Interviewer: What is the target, and where is its site?

Designer: It is a cupin domain-containing protein from Streptomyces. The site is a surface of beta strands and adjoining loops, and the design is a helical minibinder of 93 residues. All structures and outcomes here are computed rather than measured, with each variant judged by how a prediction model scores its interface.

Interviewer: The target sequence is: MTTPSSPQCPFAAENTEAPPEGPWEELGAALSLDNDHVKAWVERVPPGESRPLHTHRKPWATVVLSGAKVRSVDARGETIAEGELPTHAILFNPAEAPLCHQMFNIGDTELVMVGIQLEHAPPTREAAEVETPEVEPSKVDKTEAAAA

The starting binder is: GSLSEDFNLDDPEDFAKAQKFRAETDELMAAIRSSGSPEERLRLLYWLKMRLVGMPPPLEELRDEVVAFLRALANDPDADPAVRRMARNVIPV

A model of the two together, with the target as the first chain:
Amino acid sequence: MTTPSSPQCPFAAENTEAPPEGPWEELGAALSLDNDHVKAWVERVPPGESRPLHTHRKPWATVVLSGAKVRSVDARGETIAEGELPTHAILFNPAEAPLCHQMFNIGDTELVMVGIQLEHAPPTREAAEVETPEVEPSKVDKTEAAAA
Amino acid sequence: GSLSEDFNLDDPEDFAKAQKFRAETDELMAAIRSSGSPEERLRLLYWLKMRLVGMPPPLEELRDEVVAFLRALANDPDADPAVRRMARNVIPV
């Protein structure tokens, strides 16, 4: 089932349907992991086939268990790009804006991928910057430490 | 092990594939530079990430050029913050 992208308003003023929780619903995939931190699912795409158009709205990783040459198209079906997804590739997309696409396996091997969506977007290795509260215990104070 | 290290630039067929790969990658970088839409840039950057992941190992010069392009974009104060963050995410570890 294709989900067309709506341009502007998040729609759909009267659209009362909540957006899907994640691409697995649009892909028709069952979750293999489902907890407060991550959701994960497996996609298998035989040669010459594709999975449905779907939209990512949260950061996600993809682990390629078996690679193939692929073509990604947008919601209008226009080819965005083609490329090899090698076996064991690991990709991360922070989904800074919703990404709606459909991927085709245009090679001659089965494409097998694991999608992993981050639910809380905690600091990753790329974003693991420490928010250090400068100081806690105390600051320049002229009064004594009465509490403690 | 790297099972995809069989690409050999001394093979004329592989050389032709490398030249095509380079041309397509250059076009993609140019499209990212010229796009006026952050959403379009984000979409194209995702594809550029896929090209980096699938880039044949002997194309290190092209990889360096793509990394330099991404660093310039990640530090471009006129670029949308989301585009800057995505460019940073695309840079290989």
């Amino acid at each position: 089932m294709t989900t067309p992208s709506s341009p502007q308003c998040p729609f759909a003023a009267e659209n009362t349907e909540a957006p899907p929780e994640g691409p697995w619903e649009e892909l028709g995939a069952a979750l293999s992991l489902d907890n407060d931190h991550v959701k994960a699912w497996v996609e298998r795409v035989p040669p010459g086939e594709s999975r449905p158009l779907h939209t990512h709205r949260k950061p996600w990783a993809t682990v390629v268990l078996s690679g193939a040459k692929v073509r990604s198209v947008d919601a209008r079906g226009e080819t965005i790009a083609e490329g090899e997804l090698p076996t064991h590739a690991i990709l991360f997309n922070p989904a800074e804006a919703p990404l709606c696409h459909q991927m085709f396996n245009i090679g001659d091997t089965e494409l097998v991928m694991v999608g992993i969506q981050l639910e809380h977007a905690p600091p990753t290795r790329e974003a693991a910057e420490v928010e250090t509260p400068e100081v806690e215990p105390s600051k320049v104070d002229k009064t004594e430490a009465a509490a403690a | 092990g790297s099972l995809s290290e069989d690409f050999n630039l001394d093979d004329p067929e592989d050389f032709a594939k490398a030249q095509k790969f380079r041309a397509e990658t250059d076009e993609l970088m140019a499209a990212i530079r010229s796009s006026g839409s952050p959403e379009e840039r984000l979409r194209l950057l995702y594809w550029l990430k896929m090209r980096l992941v699938g880039m044949p190992p002997p194309l290190e010069e092209l990889r360096d050029e793509v990394v330099a392009f991404l660093r310039a974009l990640a530090n471009d104060p006129d670029a949308d913050p989301a585009v800057r963050r995505m460019a940073r995410n695309v840079i290989p570890v």

Round 1 is L42G, in the binder's second helix. What does that leucine touch?

Designer: No contacts can be assigned, because the model cannot place the starting binder reliably. The change is disfavored by the calculation, so the start remains the reference, meaning the best design so far. The variant has no dependable placement either. Glycine may weaken the helix, but there are no contacts to explain the result.

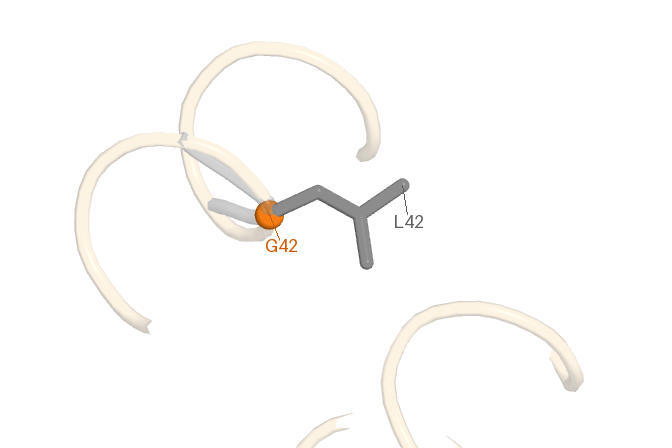
L42G, with the old binder laid onto the new pose, the old side chain gray and the new one orange; target residues, blue in close-ups, are too distant to be drawn here. The close-ups each come from a single predicted structure, whose polar contacts are dashed; only those that persist from model to model count as bonds in the text.

Interviewer: Round 2 is K49Q, on the same helix. What happens?

Designer: K49 likewise has no identifiable partner. Glutamine is far superior by the score, and K49Q enters the reference. The binder now has a defined position, with Q49 resting against target L91 and hydrogen bonding to the backbone of target F92. A neutral amide can both donate and accept hydrogen bonds, which probably suits this strand better than a charge beside leucine.

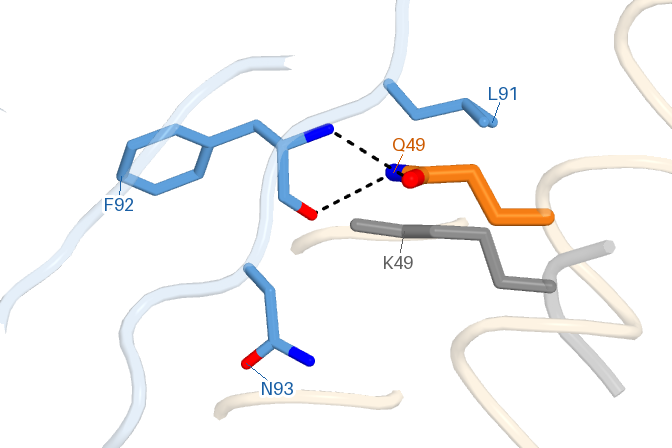
K49Q, with target L91, F92 and N93.

Interviewer: Round 3 is Y46F+V53N. What are those residues doing?

Designer: Both sit in helix 2. Y46 lies against target W60, L91 and N93 and hydrogen bonds to T62, while V53 touches target A89 and L91. The calculation strongly disfavors the pair, and the binder's placement becomes uncertain. Phenylalanine lacks the tyrosine hydroxyl, and asparagine brings a polar group to a nonpolar patch. Either or both could be responsible.

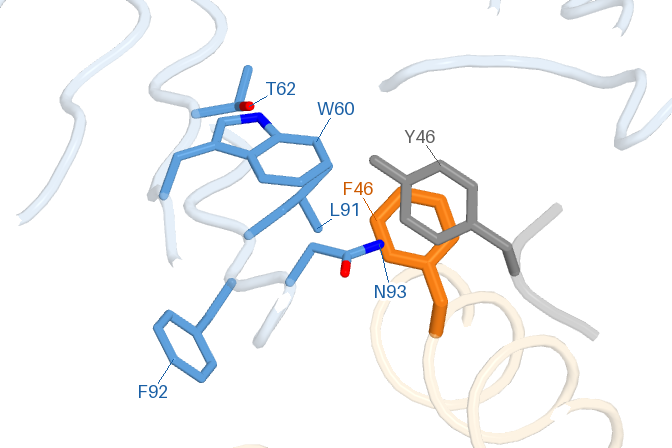
Y46F, with target W60, T62, L91, F92 and N93.

Interviewer: What about E39S in round 4?

Designer: E39, early in helix 2, makes no lasting contact with the target. The variant is inferior by the score. Serine finds no regular partner either, but the binder shifts, separating its R43 from target I80, Y46 from target L91 and R85 from target E96. The effect appears indirect, and its cause is unclear.

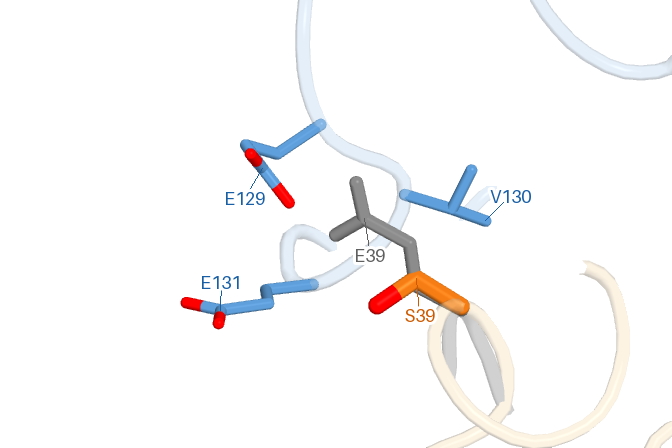
E39S, with the old binder laid onto the new pose and target E129, V130 and E131.

Interviewer: Round 5 is M50F. Where does the methionine sit?

Designer: It extends from helix 2 onto target G83, E84, L85 and L91. Phenylalanine is strongly favored by the calculation, so M50F joins K49Q in the reference. The ring meets target V70, A81, E82, G83 and L85. As the binder moves, its L42 reaches target E96 and A97, its R43 trades target I80 for a hydrogen bond to the P98 backbone, and its R85 leaves target E96. A broad, rigid ring plausibly covers this largely nonpolar patch better than flexible methionine.

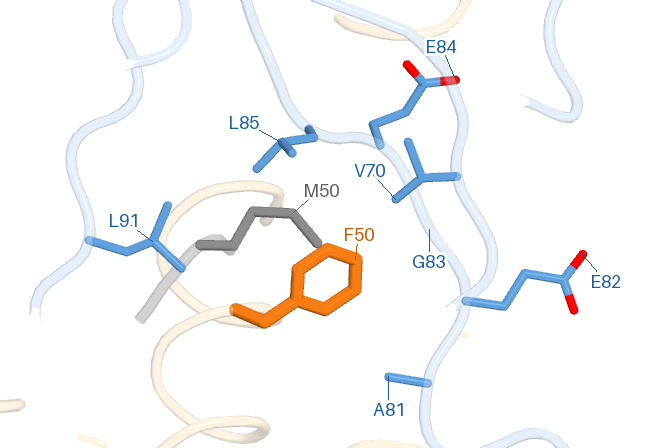
M50F, with target V70, A81 through L85, and L91.

Interviewer: Round 6 combines Q49Y+N75D. How does that fare?

Designer: Q49 has its contact with target L91 and its bond to the F92 backbone, while N75, in helix 3, has no consistent target partner. By the score, the combination is far inferior. Y49 still touches L91 but lacks the hydrogen bond. The binder shifts, F50 loses target E82 and G83, and V53 exchanges target A89 for P86. Losing the backbone bond is a likely cause, though N75D may contribute.

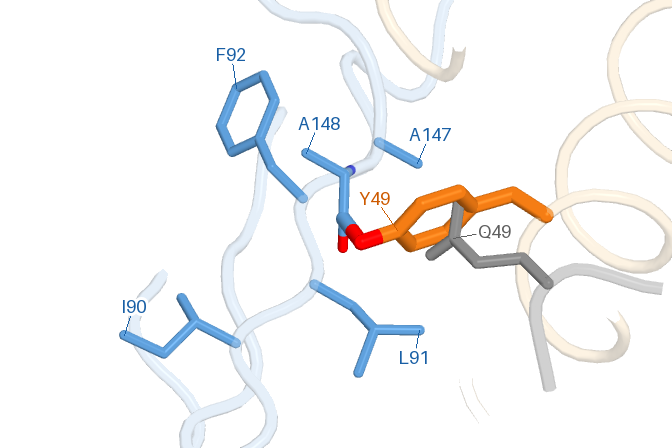
Q49Y, with target I90, L91, F92, A147 and A148.

Interviewer: And F50D in round 7?

Designer: The reference's F50 covers target V70, A81, E82, G83 and L85. Aspartate is heavily disfavored by the calculation, and the model no longer settles on a binding position. A short, charged side chain probably cannot cover that patch and is costly to shield from water. That fits the order at this position: phenylalanine, then methionine, with aspartate unable to hold a pose.

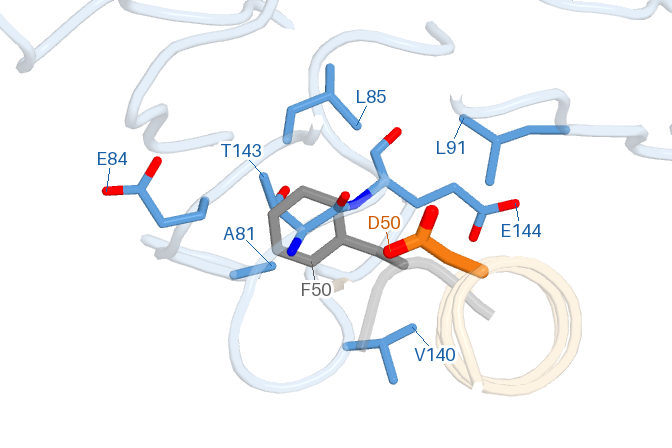
F50D, with target residues including A81, E84, L85 and L91.

Interviewer: Round 8 moves to helix 4 with M86A. What is there?

Designer: M86 leans on target N93 and P94. Alanine comes out inferior by the score, so methionine stays. A86 makes no sustained target contact, suggesting that this position needs a longer side chain to reach the place where the target's strand becomes a loop.

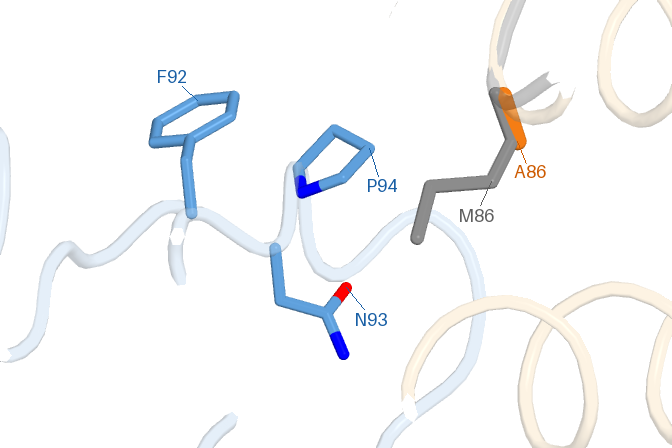
M86A, with target F92, N93 and P94.

Interviewer: Round 9 is N8H+W47H. What do these replace?

Designer: N8 is a loop residue without a regular target contact. W47, in helix 2, spreads across target S72, I80, A81, L99 and H101. The calculation favors the pair, and both changes enter the reference.

H8 also lacks a partner, while H47 touches target A81 and hydrogen bonds to the E82 backbone. The binder repositions, and its Y46 gains contact with target I80 and S72, including a hydrogen bond to the serine. Binder E39 and L42 lose target A97, and R43 loses its bond to target P98. The smaller ring at 47 may make room for Y46 while adding a polar anchor, but neither change is tested alone.

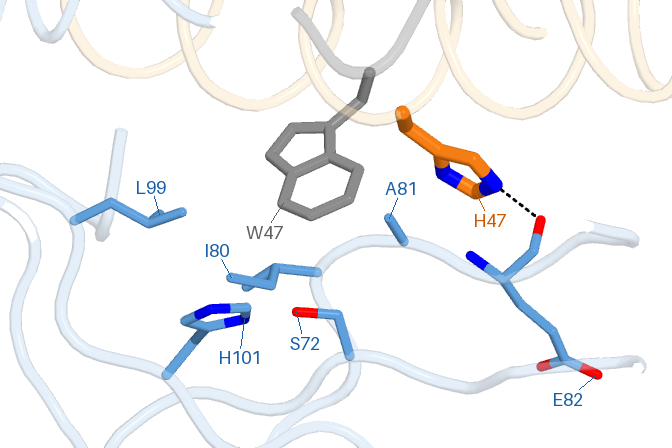
W47H, with target S72, I80, A81, E82, L99 and H101.

Interviewer: What happens with R43F+R85H in round 10?

Designer: R43, in helix 2, only grazes target I80. R85, in helix 4, lies against target E96 and forms a salt bridge with it. This variant is far inferior by the score. In a shifted pose, F43 meets target L99, and H85 still touches E96, with a hydrogen bond replacing the salt bridge. Histidine is shorter and mostly neutral, so the lost charge pairing may matter, although R43F could share the blame.

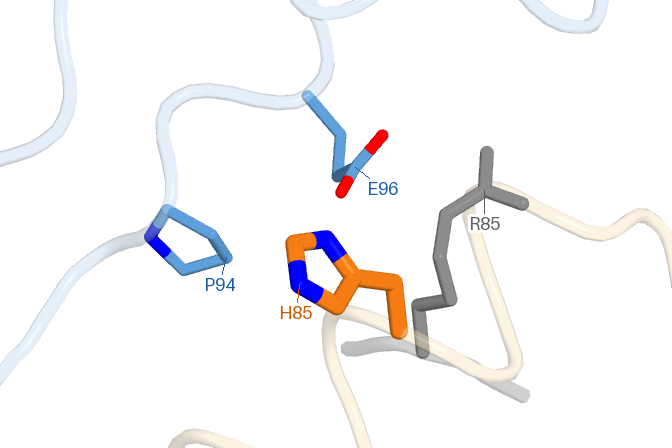
R85H, with target P94 and E96.

Interviewer: Round 11 is E40M. Does that glutamate touch anything?

Designer: It sits in helix 2 with no persistent target contact. The calculation has no real preference, and the reference keeps E40. Methionine also stays unengaged. A salt bridge appears between binder R43 and target D74, but brings no evident benefit.

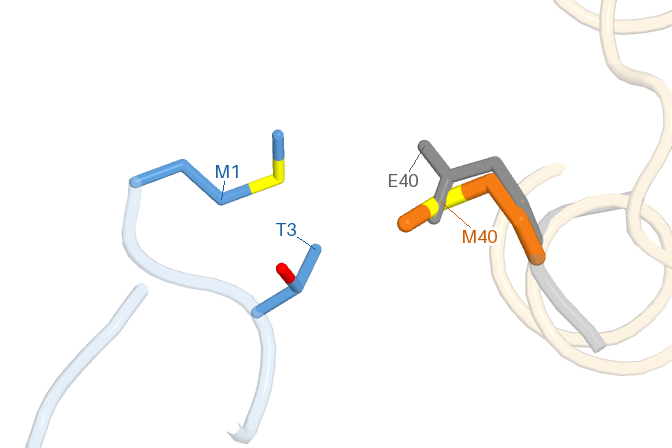
E40M, with target M1 and T3.

Interviewer: Round 12 is E39P. How does proline fare?

Designer: E39 has no stable partner on the target in this reference. The two designs are about level by the score, so the change is not kept. P39 gains no partner, though binder R51 now hydrogen bonds to the backbone of target E82. Proline is often tolerated near the start of a helix, which may apply here.

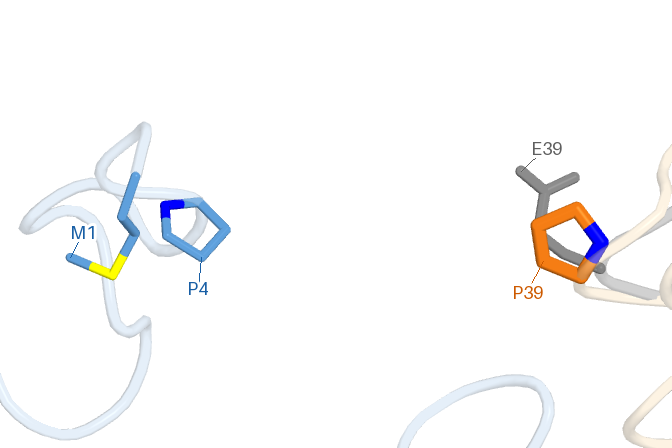
E39P, with target M1 and P4.

Interviewer: Round 13 is Y46R+H47S. What do those rings contact at this point?

Designer: Y46 hydrogen bonds to target S72 and H101 and nestles against S72, I80, A81 and L99. H47 touches target A81 and bonds to the E82 backbone. Replacing both is disfavored by the calculation. R46 retains only I80 and S47 only A81, with their hydrogen bonds gone. Binder R43 gains a bond to the target T79 backbone and V53 reaches target P86, apparently without making up the loss. The rings probably combine shape and polar contacts better, though their separate contributions are unknown.

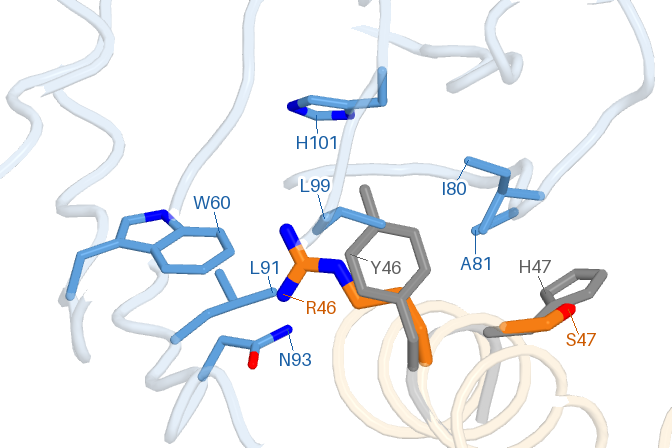
Y46R+H47S, with target residues including I80, A81, L99 and H101.

Interviewer: What does E39A do in round 14?

Designer: Again, E39 starts without a lasting target contact. Alanine is neither favored nor disfavored by the calculation, and the reference stands. The pose moves, but A39 remains unengaged. The contacts do not explain why alanine and proline are tolerated when serine, tried on an earlier reference, is disfavored.

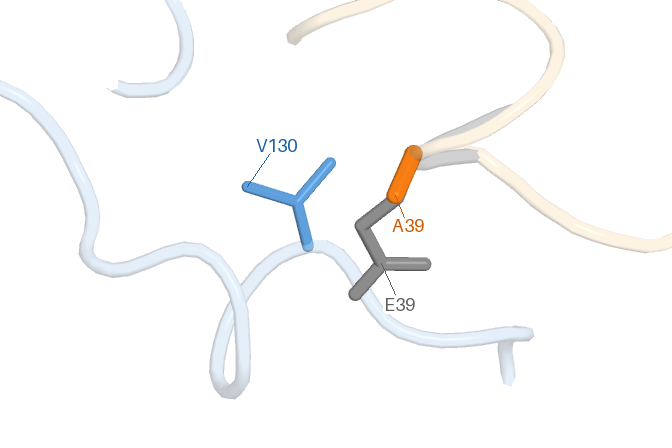
E39A, with the old binder laid onto the new pose and target V130.

Interviewer: Round 15 is L3Y. Where is that leucine?

Designer: It lies in a loop near the binder's N terminus, touching target E84. The score is essentially unchanged, and L3 stays. The binder shifts and tyrosine holds no regular contact, which suggests that the contact with E84 contributes little.

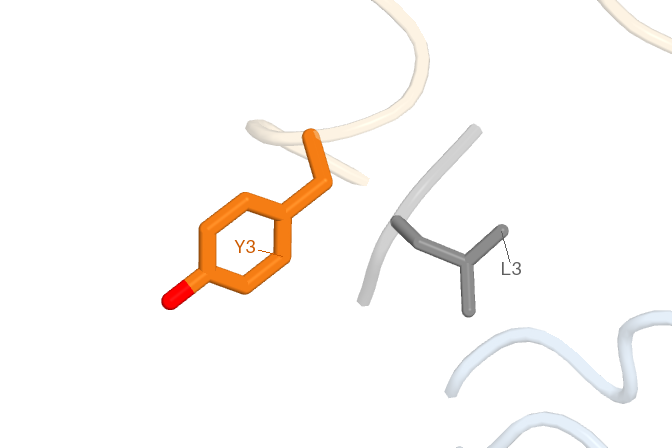
L3Y, with the old binder laid onto the new pose and no target residue near enough to draw.

Interviewer: Which design is best overall?

Designer: The reference from round 9, carrying N8H+W47H+K49Q+M50F. It is far superior to the start by the score, and its interface is predicted with confidence, although whether it really binds is unknown.

Its sequence is: GSLSEDFHLDDPEDFAKAQKFRAETDELMAAIRSSGSPEERLRLLYHLQFRLVGMPPPLEELRDEVVAFLRALANDPDADPAVRRMARNVIPV

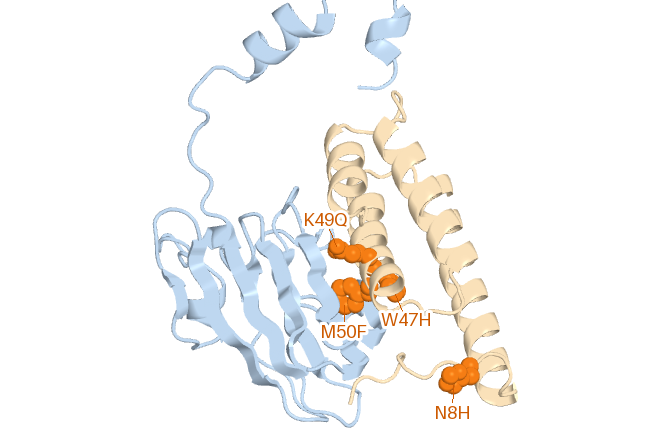
The final complex, with the target pale blue, the binder pale orange and the side chains that differ from the start as orange spheres.

Interviewer: What does this target want from a binder?

Designer: The predictions favor a helix laid across the target's strands, combining nonpolar packing with hydrogen bonds to exposed backbone. The clearest evidence is at binder positions 49 and 50. A neutral amide at 49 reaches the target F92 backbone, and a hydrophobic ring at 50 covers target V70, A81, L85, L91 and M103 in the final model.

Around them, the predictions favor tyrosine at 46 bonding to target S72 and H101, histidine at 47 bonding to the target E82 backbone, and a small nonpolar residue at 53 against target L91. Those preferences rest on paired changes, as does the case for arginine at 85 opposite target E96. Helix 4 also appears to benefit from a long nonpolar side chain at 86, reaching target P94.

The calculation disfavors aspartate at 50, lysine at 49, alanine at 86, glycine at 42 and serine at 39, along with the paired changes that remove the hydrogen bonds at 46, 47 or 49 or the salt bridge at 85. The other changes at 39, and those at 3 and 40, make little difference, so the predictions favor preserving the central packing and its polar anchors over adding contacts at the edges.